# Substitutions in a nanobody designed against an N-acetyltransferase

The target is an N-acetyltransferase from Tissierellia bacterium.

Target sequence: MKFVRGNYCIYVGYHESDNQAAIRYRDYKDGVKEVYDTVVKSQLSGQGIGKKLVAEMADLARDEGFKIYPTCPYAGKVMLGNPEYEDVLYLG

Starting nanobody, numbered sequentially rather than by an antibody scheme: QVQLQESGGGLVMTGGSLRLSCAVSGRTDDDLFMAWFRQAPGKEREFVSGMMWDGGTTYSADSVKDRFTISRDKTKNTVYLQMNSLKPEDTAVYYCAAFRFGVGVLIKDASSYDYWGQGTQVTVSS

Backbone model:
């Protein structure tokens, strides 16, 4: 399974606008990106792809030096539920 | 949809311990985040500690880290705050609060929380 860093997204599939799974973000404030959407199409469900997208997003944040503000309910629950993400969470 | 009621506050000496309880009633499910806030006279409410109702990682303000521990008991529908090594600076009204995941997860920001208890006074004397 190959995760591709696109323009304001990380995805699995043919293209950033045509894919089977994606996590999407946008600028929120200086040093902070908002993760607003995490989608895994049904043909990929049950394989832990959503959690892997969050992990890839966290690695991107570490690589580029920003914090994540997860407004997507899925990403929020995954990140707040795992101490691995404490270093990249923007908590206010 | 969710109601919160704190108890366990009181007067305690510096260095002492106290355990706060928050009774949780109504619809409780795995998307609820629980937290304790406190408000000292003349100050804004500040985040103390929080955790998912479902369990896992706990979060605490630096000023109370290693002294205060949040926990919960799903069978009793209760969230606890164990407060050890209390200092006069810990004197405040303590509030239990909760939100459901949907919009924003700034767990340290009181404006993120939809449900609040009425508060319980903790007074730490010298």

All structures and outcomes here are computed, with each design judged by its predicted interface and none by experiment.

1. M52Y+V105P, in CDR2 and CDR3, ranks worse than the starting design, which remains the template (the best design so far). The pair replaces a flexible methionine with an aromatic ring and constrains the CDR3 backbone with proline. Neither design is placed reliably on the target, so contacts cannot explain the difference.

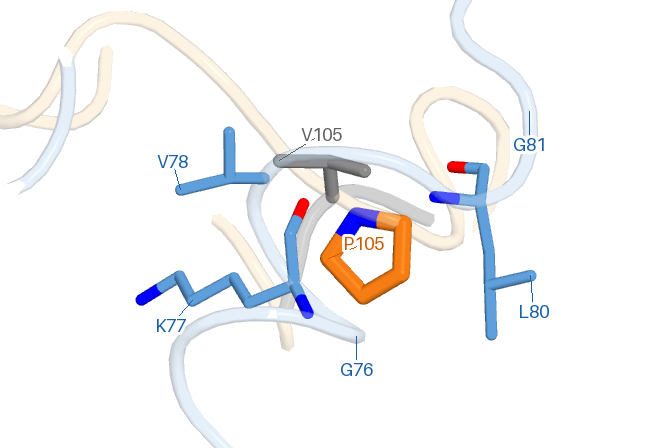
V105P near target G76, K77 and L80, with the earlier binder superposed on the new pose (old side chain gray, new one orange, target residues blue). The close-ups each come from a single predicted structure, whose polar contacts are dashed; the text goes by what most predictions agree on, which may be fewer bonds.

2. F101I, in CDR3, scores above the template and is carried forward. The phenylalanine had no dependable placement, whereas the isoleucine rests against target P73, G76 and L80, along a helix and the loop that follows it. A compact, branched hydrocarbon plausibly suits this largely nonpolar patch, at least with the rest of CDR3 as it stands.

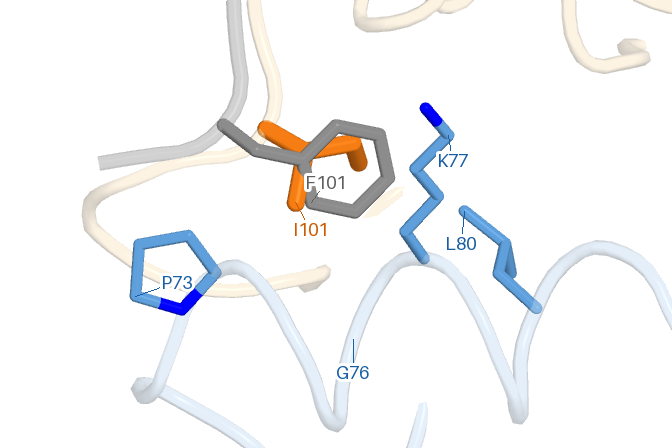
F101I beside target P73, G76, K77 and L80.

3. The CDR3 substitution I107N ranks far worse. In the template, binder I107 lies against target L80 and L91 and shares a backbone hydrogen bond with L91. With asparagine, the model no longer settles on a binding position. Asparagine could make the same backbone bond, so the likely fault is a polar amide placed against two leucines.

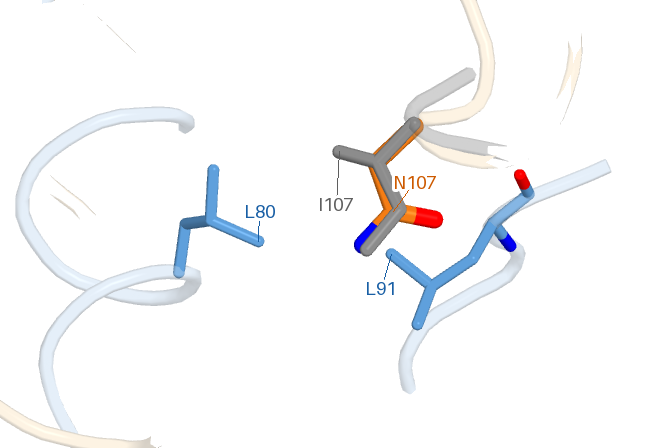
I107N superposed on the earlier pose, with target L80 and L91.

4. G104N+L106Y, both in CDR3, scores far below the template. Binder G104 grazes target Y69, P70 and T71 before the change, and binder L106 sits against target Y69 and Y90. Afterwards the placement is uncertain. Both substitutions add bulk and polarity and may crowd these tyrosines, but their effects cannot be separated.

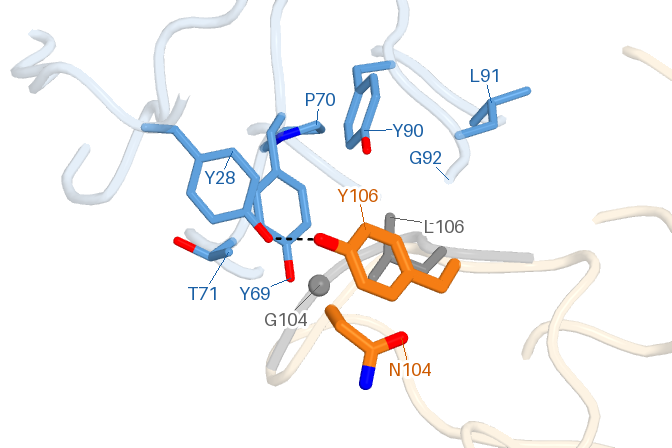
G104N+L106Y among target residues including Y69, P70, T71 and Y90.

5. With G102W+I107K in CDR3, the design ranks far worse and has no reliable pose. Tryptophan replaces a glycine that only brushed target T71 and P73, while lysine brings a charge to the site facing target L80 and L91. The result agrees with a nonpolar preference at binder position 107, although the large tryptophan may also contribute.

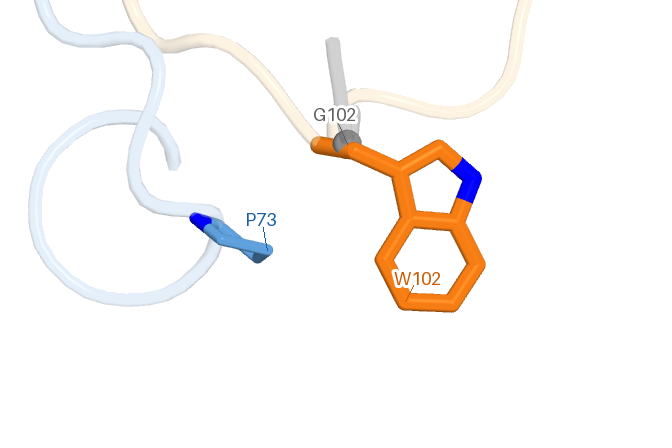
G102W superposed on the earlier pose, next to target P73.

6. G102K+V103P, in CDR3, ranks better and becomes the template. The lysine has no stable partner, giving up the glycine's light contacts. Proline rests on target P73, where valine had only skimmed target Y69 and T71, and may also stiffen the loop. In CDR2, binder T57 and Y59 gain hydrogen bonds to the backbone of target G81. Losses include the bond from binder Y59 to target L80 and a salt bridge from binder D30 to target K77. Neither substitution can be credited alone.

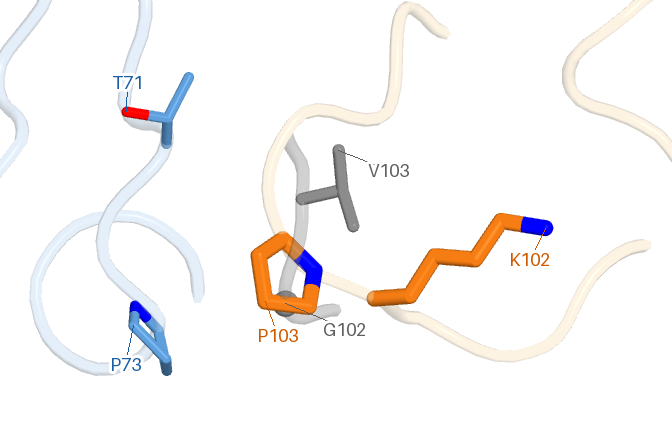
G102K+V103P with target T71 and P73.

7. The CDR3 pair I101T+G104E scores below the template. Threonine keeps the isoleucine's contact with target L80, though it offers a less hydrophobic surface. Glutamate only grazes target Y69, to which the glycine backbone had been hydrogen bonded. Either change could outweigh the added packing of binder V105 on target Y69 and P70 and of binder I107 on target L80.

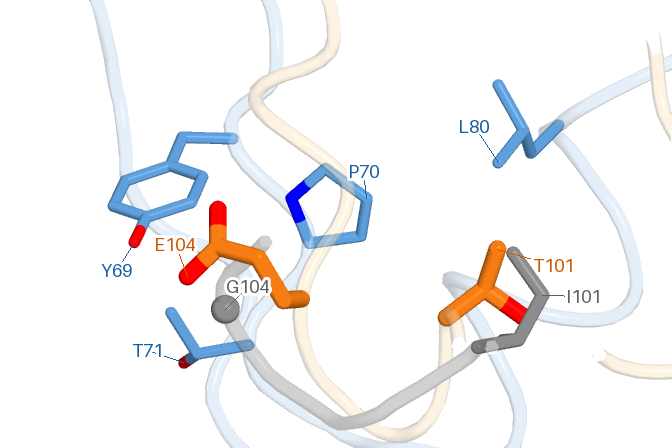
I101T+G104E with target Y69, P70, T71 and L80.

8. T57S+L106G, spanning CDR2 and CDR3, ranks far worse. In the template, binder T57 bonds to the backbone of target G81 and contacts G81, P83 and E86, while binder L106 fits against target Y69, Y90, L91 and G92. The variant cannot be placed with confidence. Serine removes only a methyl group and glycine an entire side chain, making L106G the likelier cause, though it is not tested alone.

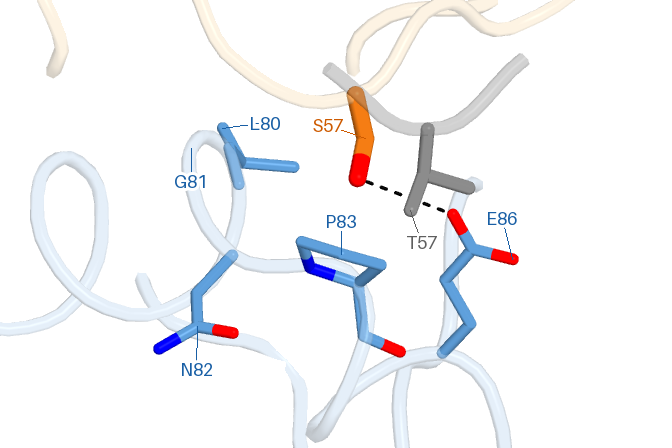
T57S beside target G81, N82, P83 and E86.

9. Introducing G104L+K108V into CDR3 gives a design that scores below the template. Leucine gains contact with target T71 but lacks the glycine's hydrogen bond to target Y69. Valine touches target L91 and G92 but loses the lysine's backbone pairing with L91. The extra nonpolar contact apparently does not repay the loss of these bonds.

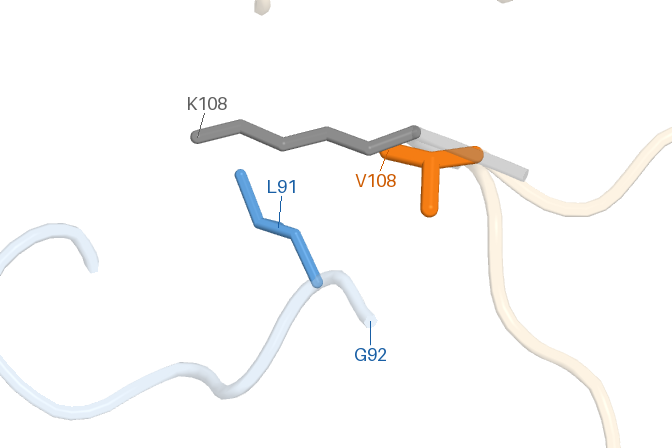
K108V next to target L91 and G92.

10. Y59R+G104N, in CDR2 and CDR3, ranks far worse, leaving no dependable pose. Binder Y59 had covered target L80, G81, L89 and L91 while hydrogen bonding to the G81 backbone. Charged arginine is probably a poor replacement for a ring among leucines. G104N also alters the residue bonded to target Y69, so either substitution may be responsible.

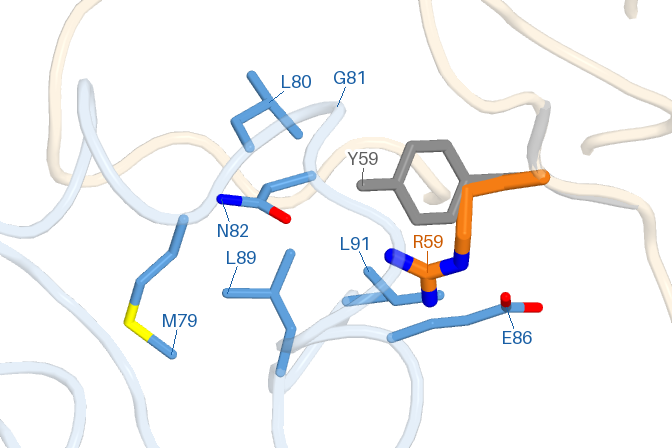
Y59R superposed on the earlier pose, near target L80, G81, L89 and L91.

11. G104T+K108V, in CDR3, scores far below the template. The original residues make backbone hydrogen bonds to target Y69 and L91, respectively, whereas the variant has no trustworthy placement. It differs from the design in trial 9 only at binder position 104, so threonine appears less tolerable there than leucine. Branching close to the backbone may obstruct a conformation that glycine adopts easily.

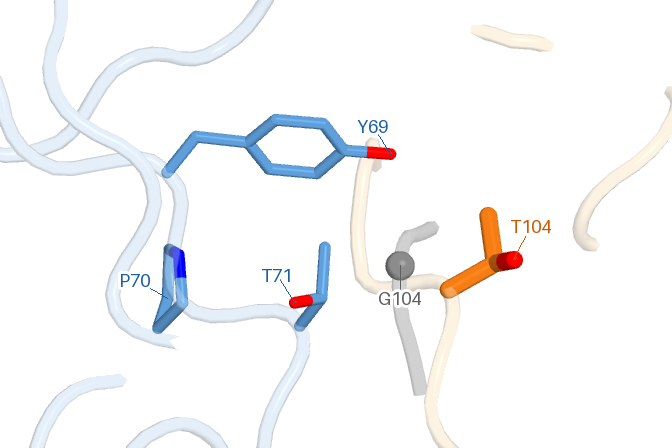
G104T beside target Y69, P70 and T71.

12. The adjacent CDR2 substitutions T58Y+Y59N rank far worse, and the binding position becomes uncertain. Binder T58 had only a glancing contact with target E86, while binder Y59 lay across target L80, L89 and L91. A short, polar asparagine is unlikely to cover that surface. Together with trial 10, this suggests that Y59 matters, although both trials carry a second change.

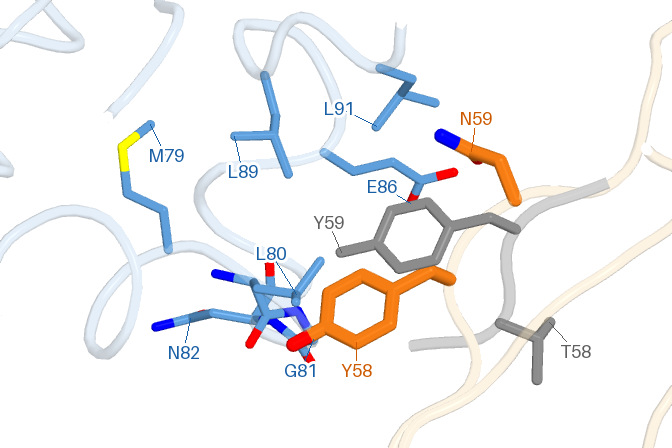
T58Y+Y59N superposed on the earlier pose, with target L80, E86, L89 and L91.

13. F33I+T57N, in CDR1 and CDR2, scores below the template. The smaller isoleucine loses the phenylalanine's contact with target L80. Asparagine still touches target G81 and P83, but exchanges the threonine's backbone pairing with G81 for a hydrogen bond to the L80 backbone. Binder Y59 likewise moves its bond from G81 to L80. Reduced nonpolar cover and a looser hold on G81 are both plausible costs.

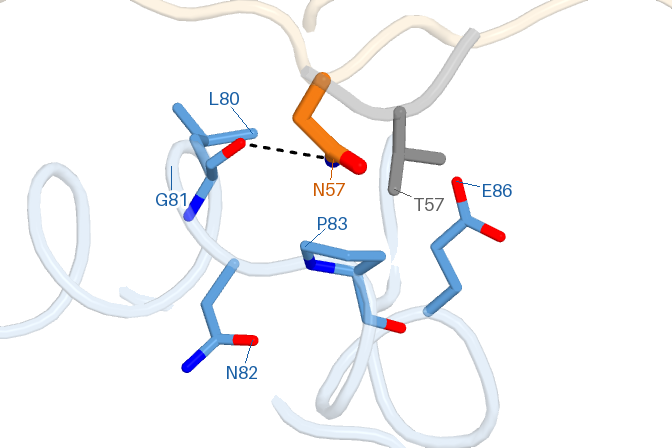
T57N with target L80, G81, P83 and E86.

14. I101F+A110S, in CDR3, ranks far better, and both substitutions enter the template. Isoleucine had contacted target L80, whereas the restored phenylalanine lies against G76 and K77 of the target helix, where glycine may leave room for a flat ring. Binder T57 also gains contact with target N82. Binder position 110 has no steady partner before or after, but an indirect contribution remains possible. The contrast with trial 2 may reflect the arrival of binder K102 and P103 in the meantime.

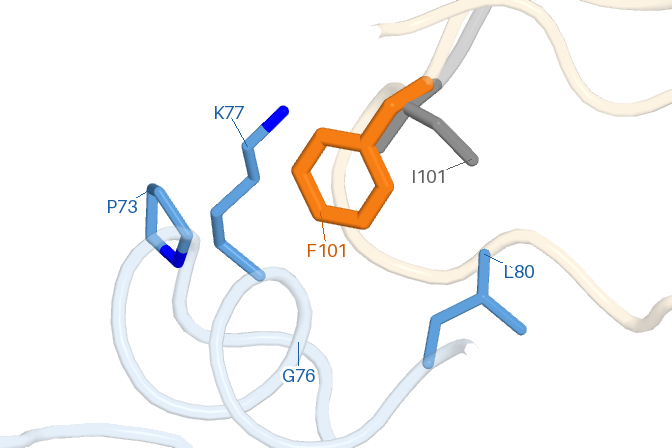
I101F beside target P73, G76, K77 and L80.

15. With P103G+V105Y in CDR3, the design scores far below the template. Proline's packing on target P73 gives way to faint glycine contacts with T71 and P73. Valine had brushed target Y69, but tyrosine reaches target G76 and L80 and bonds to the G76 backbone. Meanwhile binder G104 loses its hydrogen bond to Y69, and binder T57 leaves target N82. The new contacts seem to come at the expense of the loop's existing fit.

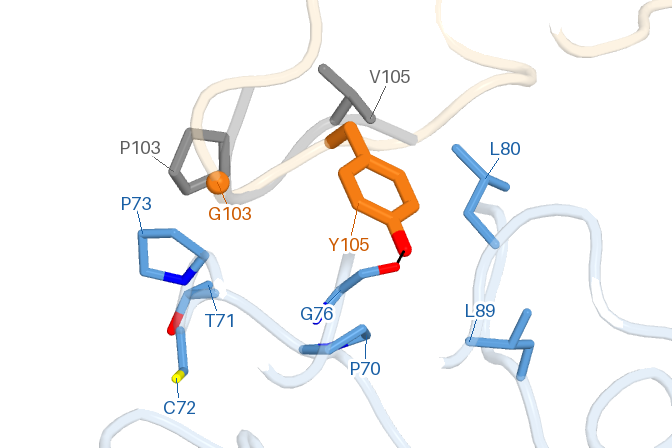
P103G+V105Y among target residues including T71, P73, G76 and L80.

16. T57W alone, in CDR2, ranks far worse. Threonine pairs with the backbone of target G81 and fits against G81, N82 and P83. Tryptophan loses that bond and rests on target L80 and G81 as the whole binder shifts. Despite some new contacts elsewhere, binder F33, M52 and Y59 all lose their packing on L80. The indole is probably too large for this site and displaces its neighbours.

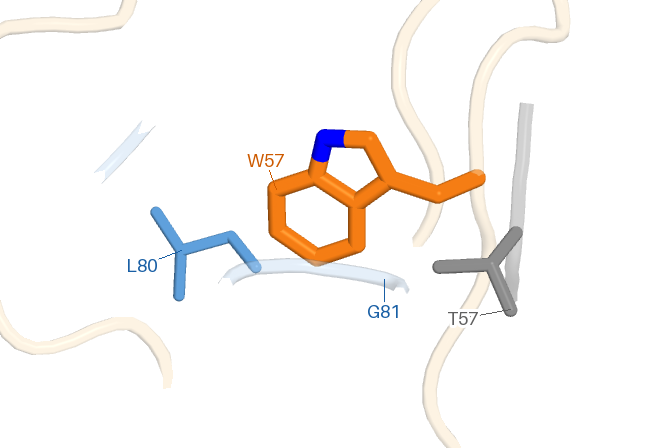
T57W with target L80 and G81, the earlier binder superposed on the new pose.

17. F33I+P103G, in CDR1 and CDR3, scores far below the template. The packing of binder F33 on target L80 and of binder P103 on target P73 dwindles to marginal contact. Binder T57 also loses its hold on target G81 and N82, and a new salt bridge from binder K65 to target E86 does not rescue the design. Both trials containing P103G fare badly, consistent with a role for proline's rigidity, though neither isolates it.

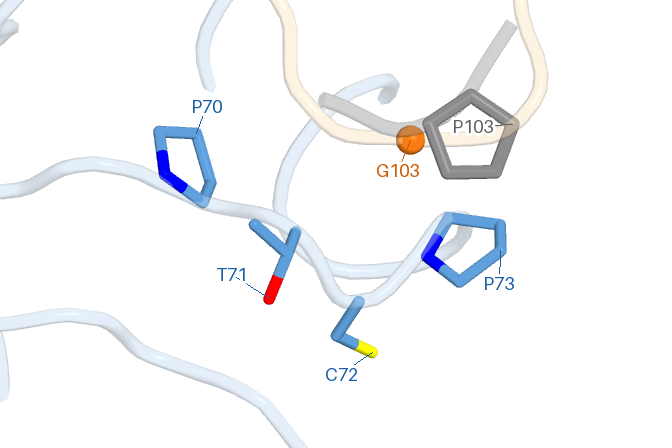
P103G beside target P70, T71, C72 and P73.

18. R100H+I107V, in CDR3, ranks better and is adopted as the template. Neither arginine nor histidine at binder position 100 engages the target consistently. Valine preserves both the isoleucine's backbone hydrogen bond with target L91 and its packing there, so a smaller nonpolar side chain appears sufficient. The contacts do not explain the improvement.

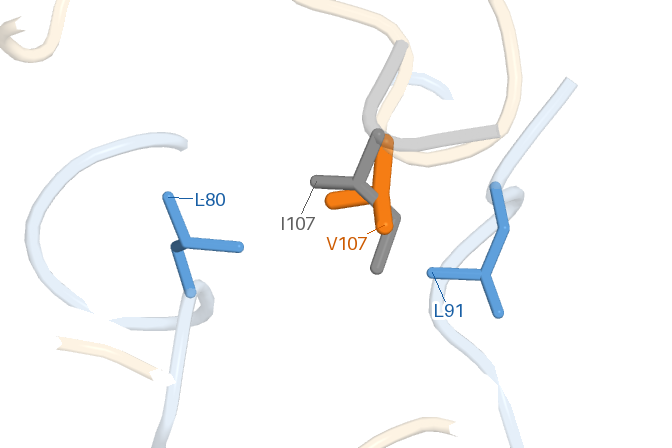
I107V with target L80 and L91.

19. D31L, in CDR1, scores below the template and is not kept. Aspartate lightly touches target K77, whereas leucine finds no lasting partner. Binder T57 loses contact with target N82 and P83 and a hydrogen bond to E86, while the binder gains contacts at target G81 and P73. Removing a negative charge near the lysine may be costly, as may the rearrangement around T57.

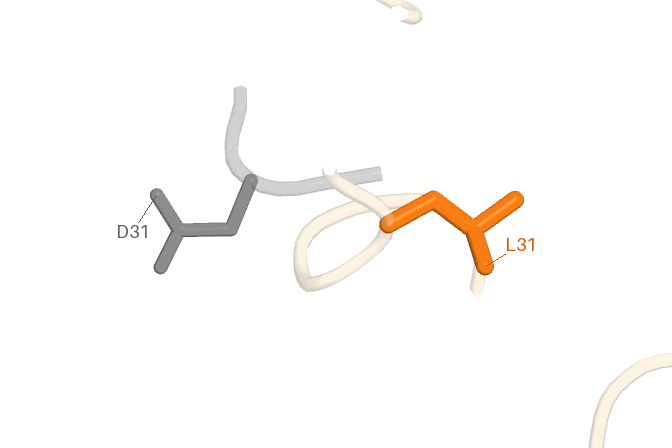
D31L, with the earlier binder superposed on the new pose and no target residue near enough to draw.

The best design overall comes from trial 18. It carries R100H+G102K+V103P+I107V+A110S, with position 101 back at its original phenylalanine. It ranks far better than the starting nanobody, and its interface is predicted with confidence.

Final sequence: QVQLQESGGGLVMTGGSLRLSCAVSGRTDDDLFMAWFRQAPGKEREFVSGMMWDGGTTYSADSVKDRFTISRDKTKNTVYLQMNSLKPEDTAVYYCAAFHFKPGVLVKDSSSYDYWGQGTQVTVSS

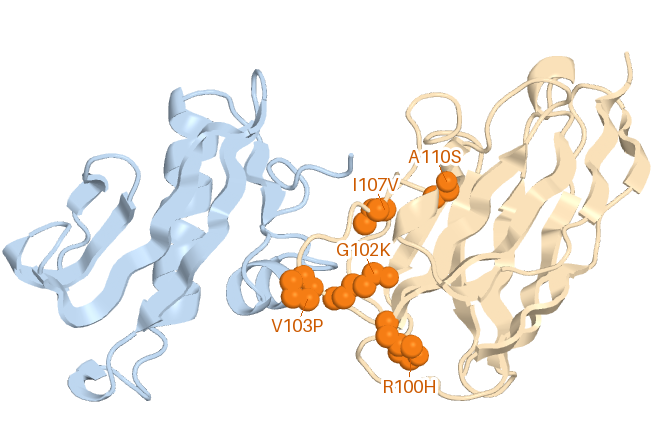
The final complex, with the target pale blue, the binder pale orange and side chains that differ from the start as orange spheres.

The predictions favor a binder that covers the target's exposed leucines with nonpolar side chains and hydrogen bonds to the nearby backbone. Binder F33, M52, Y59, F99 and F101 gather around target L80. In CDR2, the preferred residues are a compact threonine at 57, paired with target G81, and a tyrosine at 59, which combines leucine packing with another bond to G81.

In the final CDR3, phenylalanine at 101 lies on the target helix, although its merit relative to isoleucine may depend on its neighbours. The modelled fit favors proline at 103 against target P73, glycine at 104 bonded to target Y69, and leucine at 106 against target Y69 and Y90. Position 107 suits a branched hydrocarbon, and its backbone joins that of binder K108 in pairing with target L91.

The clearest changes to avoid, each tested alone, are bulky tryptophan at binder position 57, polar asparagine at 107 and leucine in place of aspartate at 31. Paired substitutions also argue, less directly, against adding a side chain at 104, putting glycine at 103 or 106, and removing the rings at 33 or 59. In these predictions, extra contacts seldom compensate for losing the hydrogen bonds to target Y69, G81 and L91.